Engineer: The target is COX assembly mitochondrial protein from Ogataea: MWFRKSETTDDKLPEELQKYVDSKESTISDRQLKQLLAKQTDGREIGSESKDQTDPKYDRVQQQSIKEAYRVEMYKREYPVSEAISINCAELFEKFLQCDKARNVWSSECVPLWKMVRECQRIQKEAFVTFDYEYMDKIEEMDAIRQTCDRLFTKHFKTPEDTESHEKNFQYSLDLKHERERFYERFGK

The starting minibinder is: DPIETIIALIKKGDKDSLRIAKQYIYYLKYKLRKANPDSEETIKAIEYLDKLKEIVEEKLKKFE

The two are predicted to dock like this:
Amino acid sequence: MWFRKSETTDDKLPEELQKYVDSKESTISDRQLKQLLAKQTDGREIGSESKDQTDPKYDRVQQQSIKEAYRVEMYKREYPVSEAISINCAELFEKFLQCDKARNVWSSECVPLWKMVRECQRIQKEAFVTFDYEYMDKIEEMDAIRQTCDRLFTKHFKTPEDTESHEKNFQYSLDLKHERERFYERFGK
Amino acid sequence: DPIETIIALIKKGDKDSLRIAKQYIYYLKYKLRKANPDSEETIKAIEYLDKLKEIVEEKLKKFE
């Protein structure tokens, strides 16, 4: 249903979008963006390690401290809570998109998938807050929280009905408390 | 097509359509970063998507 309006250039287009489209050169064309996105079939790259740029001429302790603080700041800019949650829910969203392409977005078969995406976002936001994600100062801590929150959600909630189940929510809450304790023990908090 | 889809959702403008558009923008940013994190094309594409996200977020404010 909502696909049918993609080519229409009527007066309903928001002016901010129109102004952006009419700018003399967007930094990337729509065609180039589509081609870049299509190129992503080669899957996931887990090695998130950047190239190390340490200069051995300097005081290694001080340079390592400065370099790490910069890396943490960059990580927080790239993975704020909203982005991290969306990444964890991305596979569910992909399933919703595949359902929508095959059917109408609001068919009775696709609505539960969108509900599952919304519940993923809600439940994981609560988990990220429980781990104090925004207050972490080490990349390893933030990575561990993201992975743990994703794992906890996926373990307990397979269907939208699971998110409404008192039993599933209770077991999730116990597991969340346990995983928070393990996290603090692991990182000496 | 993803960009045309996002624009169509923004034009529809109801709360659920805007939420879908927002998640779609995050999804595309994630895929772009995973494929080519340091390329100039990826950086430019993310900037474009962030502009769309600002529009979506502004429109969502009226549903608070």
């Amino acid at each position: 249903m909502w696909f049918r309006k993609s080519e229409t250039t009527d007066d309903k287009l928001p002016e901010e979008l129109q102004k952006y489209v009419d700018s003399k050169e967007s930094t990337i064309s729509d065609r180039q963006l589509k081609q870049l996105l299509a190129k992503q079939t080669d899957g996931r790259e887990i090695g998130s390690e950047s190239k190390d740029q340490t200069d051995p001429k300097y005081d290694r302790v001080q340079q390592q401290s400065i370099k790490e603080a910069y890396r943490v700041e960059m990580y927080k800019r790239e993975y704020p809570v909203s982005e991290a949650i969306s990444i964890n829910c991305a596979e569910l969203f992909e399933k919703f998109l595949q359902c929508d392409k095959a059917r109408n977005v609001w068919s009775s078969e696709c609505v539960p998938l969108w509900k599952m995406v919304r519940e993923c976002q809600r439940i994981q936001k609560e988990a990220f807050v429980t781990f104090d994600y925004e207050y972490m100062d080490k990349i390893e801590e933030m990575d561990a929280i993201r992975q743990t929150c994703d794992r906890l959600f996926t373990k307990h909630f397979k269907t939208p009905e699971d998110t409404e189940s008192h039993e599933k929510n209770f077991q999730y809450s116990l597991d969340l408390k346990h995983e928070r304790e393990r996290f603090y023990e692991r990182f000496g908090k | 097509d993803p960009i045309e889809t996002i624009i169509a959702l923004i034009k529809k403008g109801d709360k659920d359509s805007l939420r879908i558009a927002k998640q779609y923008i995050y999804y595309l940013k994630y895929k772009l970063r995973k494929a080519n994190p340091d390329s100039e094309e990826t950086i430019k594409a993310i900037e474009y998507l962030d502009k769309l996200k600002e529009i979506v977020e502004e429109k969502l404010k009226k549903f608070e």

Analyst: All structures and outcomes here are computed predictions, with no experimental check behind them.

Engineer: Does mutating binder Ile20 to Glu improve predicted binding?

Analyst: No, it is predicted to bind far worse. Ile20, on helix 2, rests against target Phe93, Phe96 and Trp114, and with Glu the model finds no reliable placement for the binder. Burying a charge among aromatic rings is probably too costly. The starting design remains the incumbent.

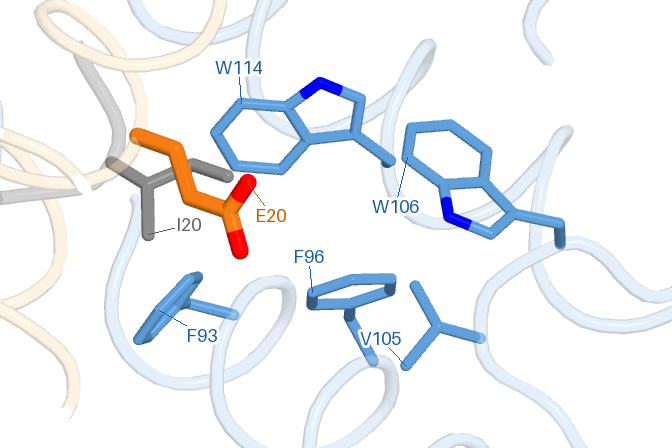
Ile20 to Glu near target Phe93, Phe96 and Trp114, with the old side chain gray, the new one orange and target residues blue. The close-ups each come from a single predicted structure, whose polar contacts are dashed; the text goes by what most predictions agree on, which may be fewer bonds.

Engineer: Is Asp16 to Glu predicted to strengthen or weaken binding?

Analyst: Predicted to strengthen it. This helix 2 residue keeps its contact with target Trp106 and, in a shifted pose, adds a hydrogen bond to target Trp114. The extra methylene plausibly brings the carboxylate within reach. This mutant becomes the incumbent.

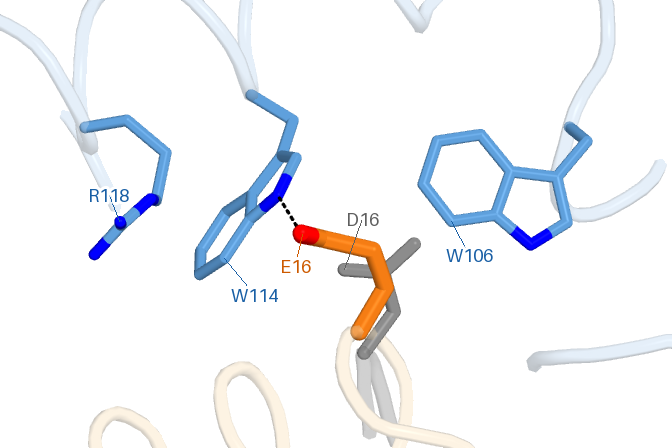
Asp16 to Glu with target Trp106, Trp114 and Arg118.

Engineer: Is the interaction likely to be reinforced by Gln23 to Leu?

Analyst: No, likely undermined, and severely. From helix 2, Gln23 hydrogen-bonds to target Ser86 and Gln121. Leu still touches target Phe93, Trp114 and Gln121 but cannot hydrogen-bond, which suggests this spot needs some polar character. The incumbent stays.

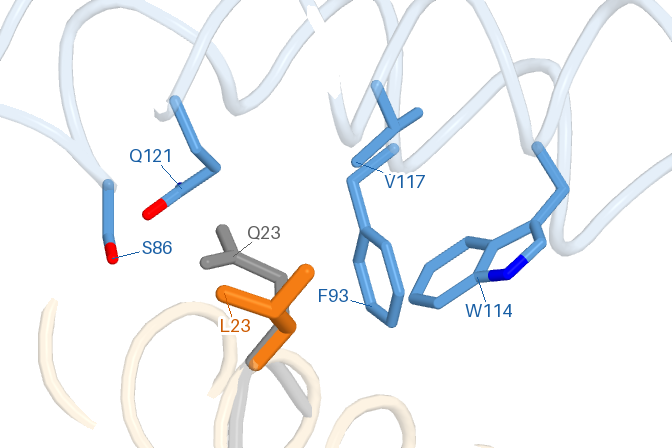
Gln23 to Leu near target Ser86, Phe93 and Gln121, with the old binder laid onto the new pose.

Engineer: Is predicted binding enhanced by Arg19 to Trp, Tyr27 to Asp and Lys51 to Glu together?

Analyst: No, greatly diminished, with no dependable pose. In the incumbent, helix 2's Arg19 contacts target Trp114 and Arg118, and helix 3's Lys51 contacts target Tyr20 and Lys24. Tyr27, on helix 2, covers target Phe93, Glu94 and Leu97. Asp there would remove a ring and put acid beside acid, a plausible culprit, though the mutations aren't separated. None is kept.

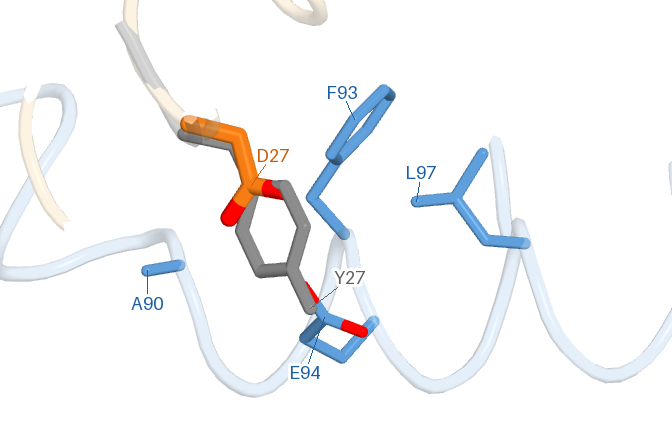
Tyr27 to Asp with target Phe93, Glu94 and Leu97.

Engineer: Would Leu9 to Tyr, Arg19 to Leu and Glu40 to Pro be expected to mature affinity?

Analyst: Yes, predicted affinity rises, making this the incumbent. On helix 1, Leu9 had no stable contact, whereas Tyr hydrogen-bonds to target Asp100 and meets target Val105. Leu19 stays against target Trp114 and removes a positive charge beside target Arg118, which now forms a salt bridge with binder Glu16. Pro40, on helix 3, only grazes target Thr27. Charge relief and the new hydrogen bond may both help, but the credit is shared.

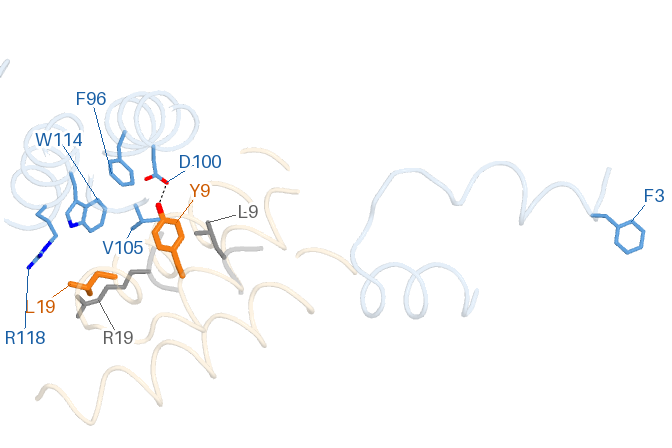
Arg19 to Leu and Leu9 to Tyr with target Asp100, Val105, Trp114 and Arg118.

Engineer: Does Lys61 to Arg make the binder bind better in the model?

Analyst: No, predicted binding stays about the same. Neither side chain holds a target contact from this helix 3 position. The pose moves, bringing binder Ile3 against target Leu17 and binder Glu16 more against target Arg118, without evident benefit. Lys61 stays.

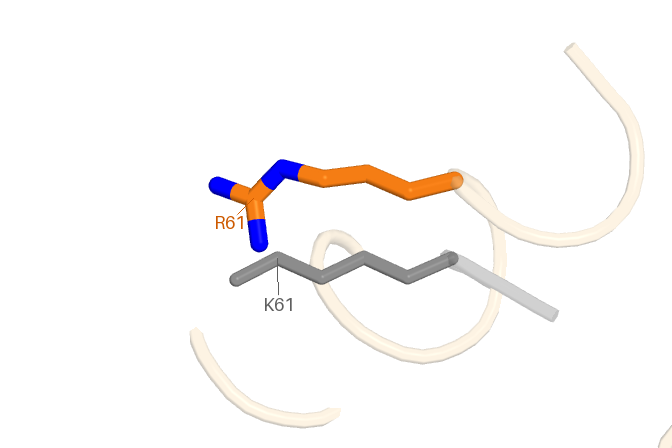
Lys61 to Arg, with no target residue near enough to be drawn.

Engineer: Are Ile3 to His, Asp14 to Asn and Arg33 to Asp predicted to strengthen or weaken binding?

Analyst: Predicted to weaken it sharply, so the incumbent holds. Position 3, on helix 1, has no lasting contact either way, and loop position 14 loses only a faint touch on target Trp106. Arg33, on helix 2, forms salt bridges with target Glu78 and Glu83; Asp forfeits them and sets a like charge near Glu78. That reversal is the likeliest cause, although it isn't isolated.

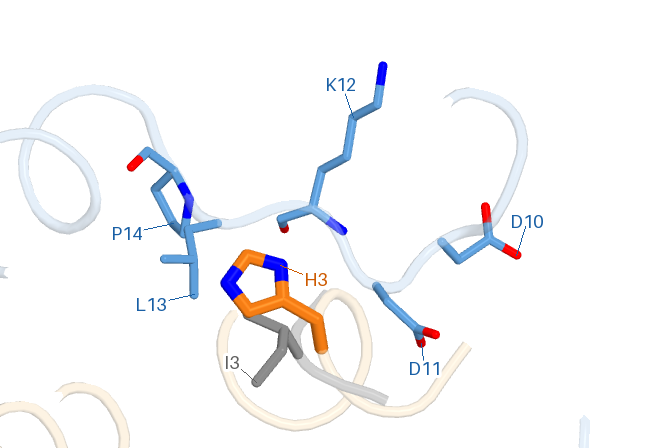
Ile3 to His near target Lys12, Leu13 and Pro14, with the old binder laid onto the new pose.

Engineer: Are Gln23 to Thr, Lys51 to Glu and Glu57 to Leu likely to reinforce the interaction?

Analyst: Yes, likely reinforced, and the incumbent takes on all three. Thr23 gives up the bonds to target Ser86 but keeps a hydrogen bond to target Gln121 and packing against target Phe93 and Trp114. Set beside the Leu mutant, this hints that Gln121 is the more important polar partner. Position 51, which had lost steady contact, gains a salt bridge to target Lys24. Position 57, also on helix 3, stays uninvolved. Their separate contributions are unknown.

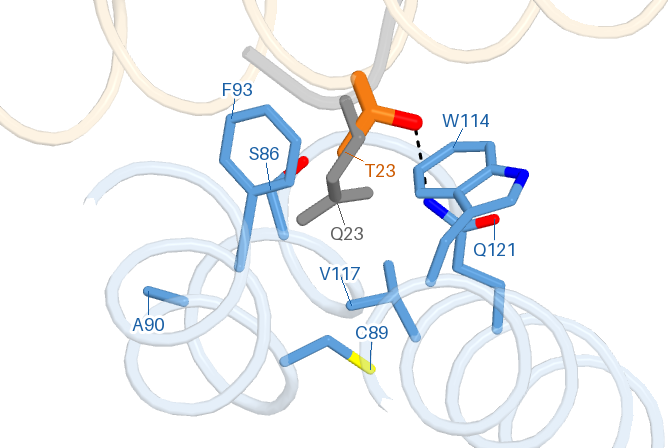
Gln23 to Thr with target Ser86, Phe93, Trp114 and Gln121.

Engineer: Is modelled binding enhanced by Ile3 to Val, Ile20 to Phe and Leu49 to Phe?

Analyst: No, essentially unaltered, so none carries forward. Phe20 adds target Phe93 and Leu97 to the existing contacts with Phe96, Trp106 and Trp114. Val3 reaches target Leu17 and Tyr20, and Phe49, on helix 3, brushes Leu17. But binder Tyr9 trades its hydrogen bond to target Asp100 for one to Trp106, while binder Leu19 and Arg33 lose some packing. Gains and losses may cancel.

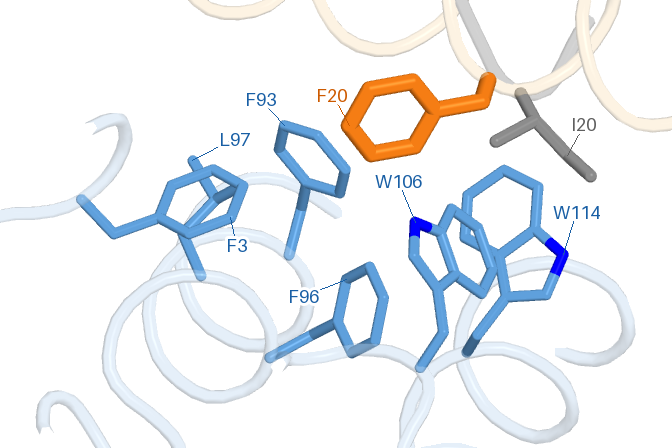
Ile20 to Phe among target Phe93, Phe96, Leu97, Trp106 and Trp114.

Engineer: Would Pro2 to Ala, Leu28 to Thr and Lys44 to Ala count as affinity-maturing in the predictions?

Analyst: No, they erode predicted affinity and are dropped. These positions, on helices 1, 2 and 3 respectively, make no steady target contact before or after. Yet the pose shifts and binder Arg33 loses its salt bridge to target Glu78, so the damage may be indirect.

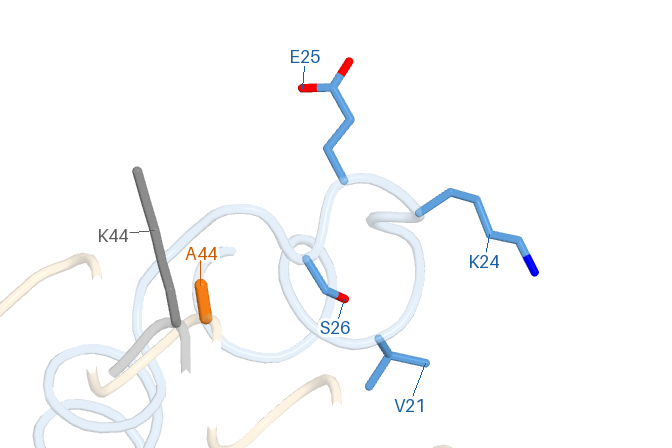
Lys44 to Ala near target Val21, Lys24 and Glu25.

Engineer: Does Glu4 to Asp improve predicted binding?

Analyst: No, it stays about the same. Glu4, on helix 1, has no stable partner, while Asp hydrogen-bonds to target Tyr20. Such a bond may gain little over bonding to water. The incumbent keeps Glu4.

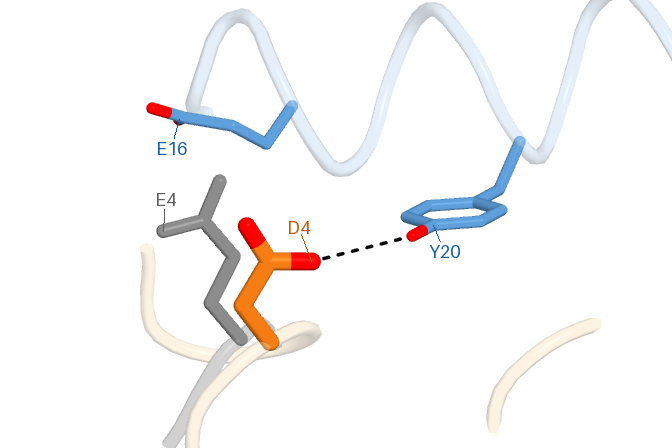
Glu4 to Asp with target Glu16 and Tyr20.

Engineer: Are Glu4 to Leu, Leu28 to Ile and Lys29 to Met predicted to strengthen or weaken binding?

Analyst: Predicted to weaken it greatly. Positions 4 and 28 remain without steady contacts. On helix 2, Lys29's salt bridge to target Glu83 gives way to a glancing touch from Met, and binder Arg33 loses its bridge to target Glu78. Weaker pairing with this acidic patch could explain the drop, though the other mutations may contribute. The incumbent stands.

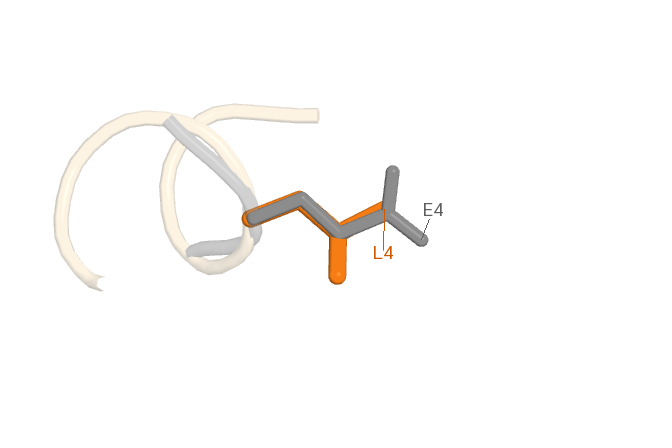
Glu4 to Leu, with the old binder laid onto the new pose and no target residue near enough to be drawn.

Engineer: Is Leu32 to Phe likely to reinforce the interaction?

Analyst: No, likely undermined, so Leu32 stays. Leu has no regular target contact from this helix 2 position, while Phe lies against target Tyr20 in a shifted pose. That added contact doesn't explain the loss.

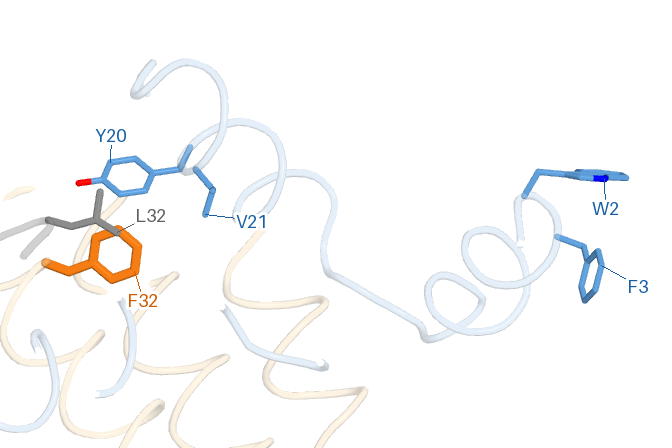
Leu32 to Phe near target Trp2, Phe3 and Tyr20.

Engineer: Is predicted binding enhanced by Leu19 to Trp, Leu28 to Asn and Glu51 to Tyr?

Analyst: No, heavily diminished, and the incumbent is unchanged. Trp19 contacts target Trp114 and Arg118 as Leu did. Tyr51 exchanges the salt bridge to target Lys24 for packing on target Leu17 and Tyr20, and helix 1 picks up contacts around target Leu13. Asn28 has no steady target partner, but might destabilize the binder's own fold. The lost bridge is another suspect, with no way to apportion blame.

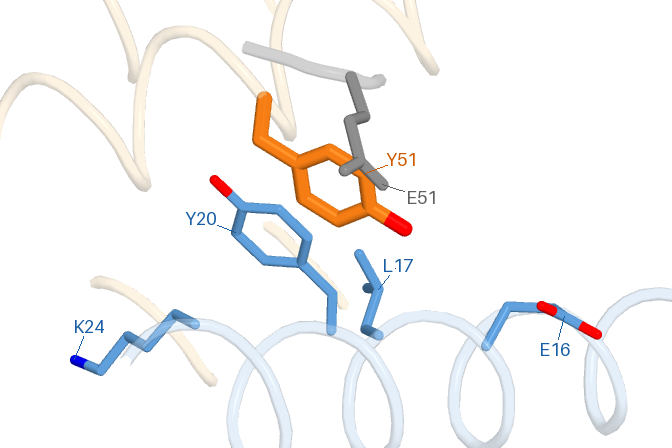
Glu51 to Tyr with target Leu17, Tyr20 and Lys24.

Engineer: Would Tyr26 to Asn be expected to mature affinity?

Analyst: No, predicted affinity stays flat. On helix 2, Asn preserves Tyr's hydrogen bond to target Ser82 and its contacts with target Glu83 and Ser86, adding a hydrogen bond to Ser86. Binder Lys53 also pairs with Glu83. This polar patch apparently doesn't require a ring, but the incumbent retains Tyr26.

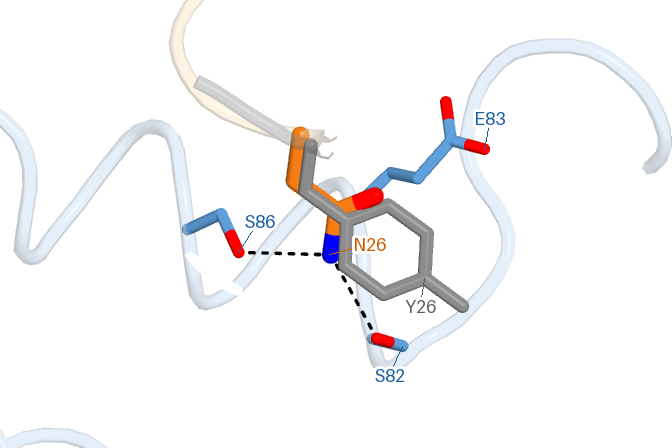
Tyr26 to Asn with target Ser82, Glu83 and Ser86.

Engineer: Do Lys12 to Ala, Ile20 to Asp and Leu28 to Phe give better predicted binding?

Analyst: No, far worse, with no trustworthy pose, and they are discarded. In the incumbent, helix 1's Lys12 just skims target Trp106 and Leu28 has no steady contact, but Ile20 nestles among target Phe96, Trp106 and Trp114. Since Glu alone at position 20 also disrupted the pose, Asp is the leading suspect.

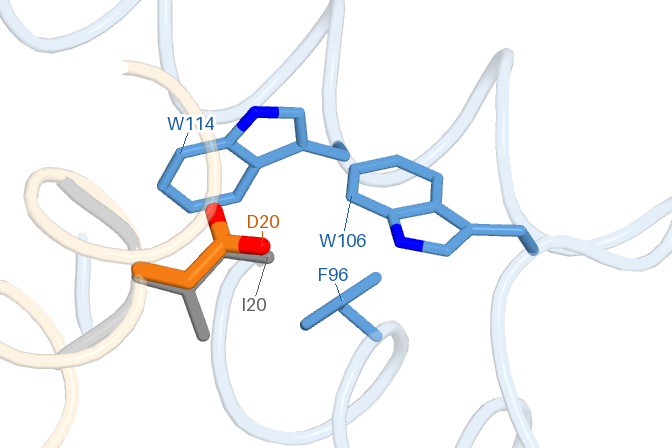
Ile20 to Asp near target Phe96, Trp106 and Trp114, with the mutant laid onto the earlier design's pose.

Engineer: Is Tyr24 to His predicted to strengthen or weaken binding?

Analyst: Predicted to weaken it substantially, so Tyr24 stays. Both side chains lie against target Phe93 and Leu97 from helix 2, so the contacts alone don't account for it. The smaller, more polar His may cover that hydrophobic surface less well.

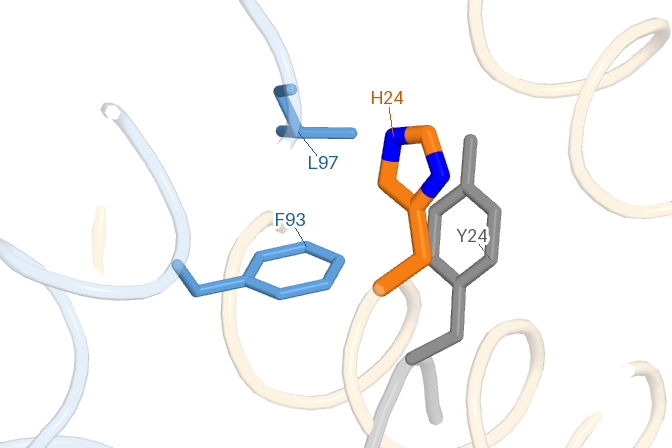
Tyr24 to His with target Phe93 and Leu97.

Engineer: Are Tyr9 to Asn, Lys29 to Met and Asn36 to Pro likely to reinforce the interaction?

Analyst: No, likely undermined by a wide margin, and none is adopted. Asn9 loses the hydrogen bond to target Asp100, and loop position 36 has no stable contact either way. Met29 again gives up the salt bridge to target Glu83, and binder Arg33 again loses its bridge to target Glu78. The repetition implicates position 29 without isolating it.

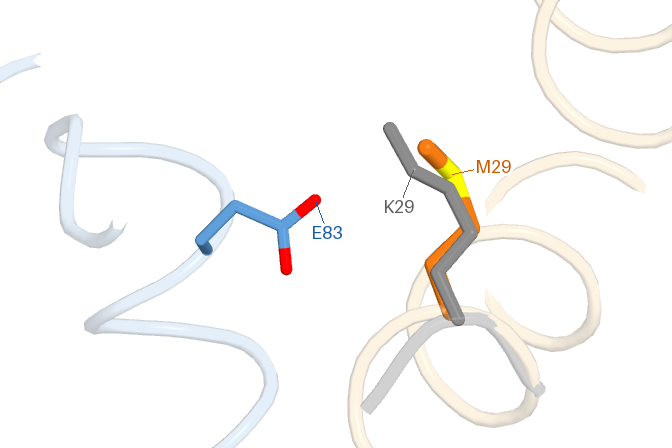
Lys29 to Met with target Glu83, with the old binder laid onto the new pose.

Engineer: Which design comes out best, and what does this target want?

Analyst: The best is the incumbent carrying Leu9 to Tyr, Asp16 to Glu, Arg19 to Leu, Gln23 to Thr, Glu40 to Pro, Lys51 to Glu and Glu57 to Leu. It is predicted to bind far better than the start, with a confidently modelled interface: DPIETIIAYIKKGDKESLLIAKTYIYYLKYKLRKANPDSPETIKAIEYLDELKEIVLEKLKKFE

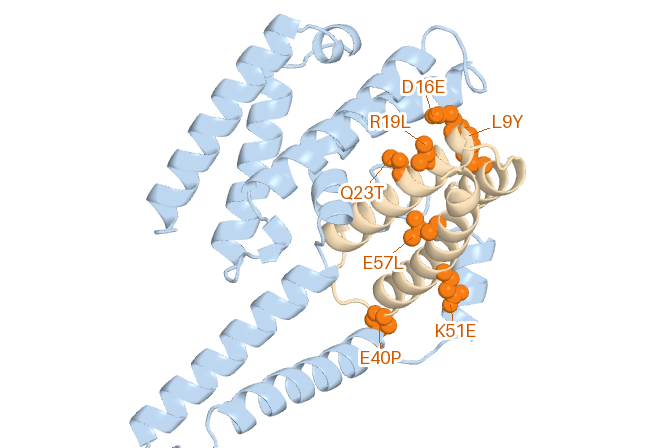
The whole final complex, target pale blue and binder pale orange, with side chains that differ from the start as orange spheres.

Analyst: The predictions favor an interface carried by binder helix 2. Its center wants a hydrophobic residue at 20 and tyrosines at 24 and 27, covering target Phe93, Phe96, Leu97 and Trp114. Binder Glu16 suits target Trp114 and Arg118, with neutral Leu19 alongside. Position 23 appears to need a hydrogen-bonding side chain for target Gln121, while 26 accepts Tyr or Asn.

Around that center, they favor binder Lys29 and Arg33 facing target Glu83 and Glu78, Tyr9 reaching target Asp100, and Glu51 facing target Lys24, though this evidence comes from combined mutations.

They disfavor acids at binder position 20, Leu at 23, His at 24 and Phe at 32 and, less certainly, Asp at 27, Trp at 19, replacing Leu28, or removing the positive charges at 29 and 33.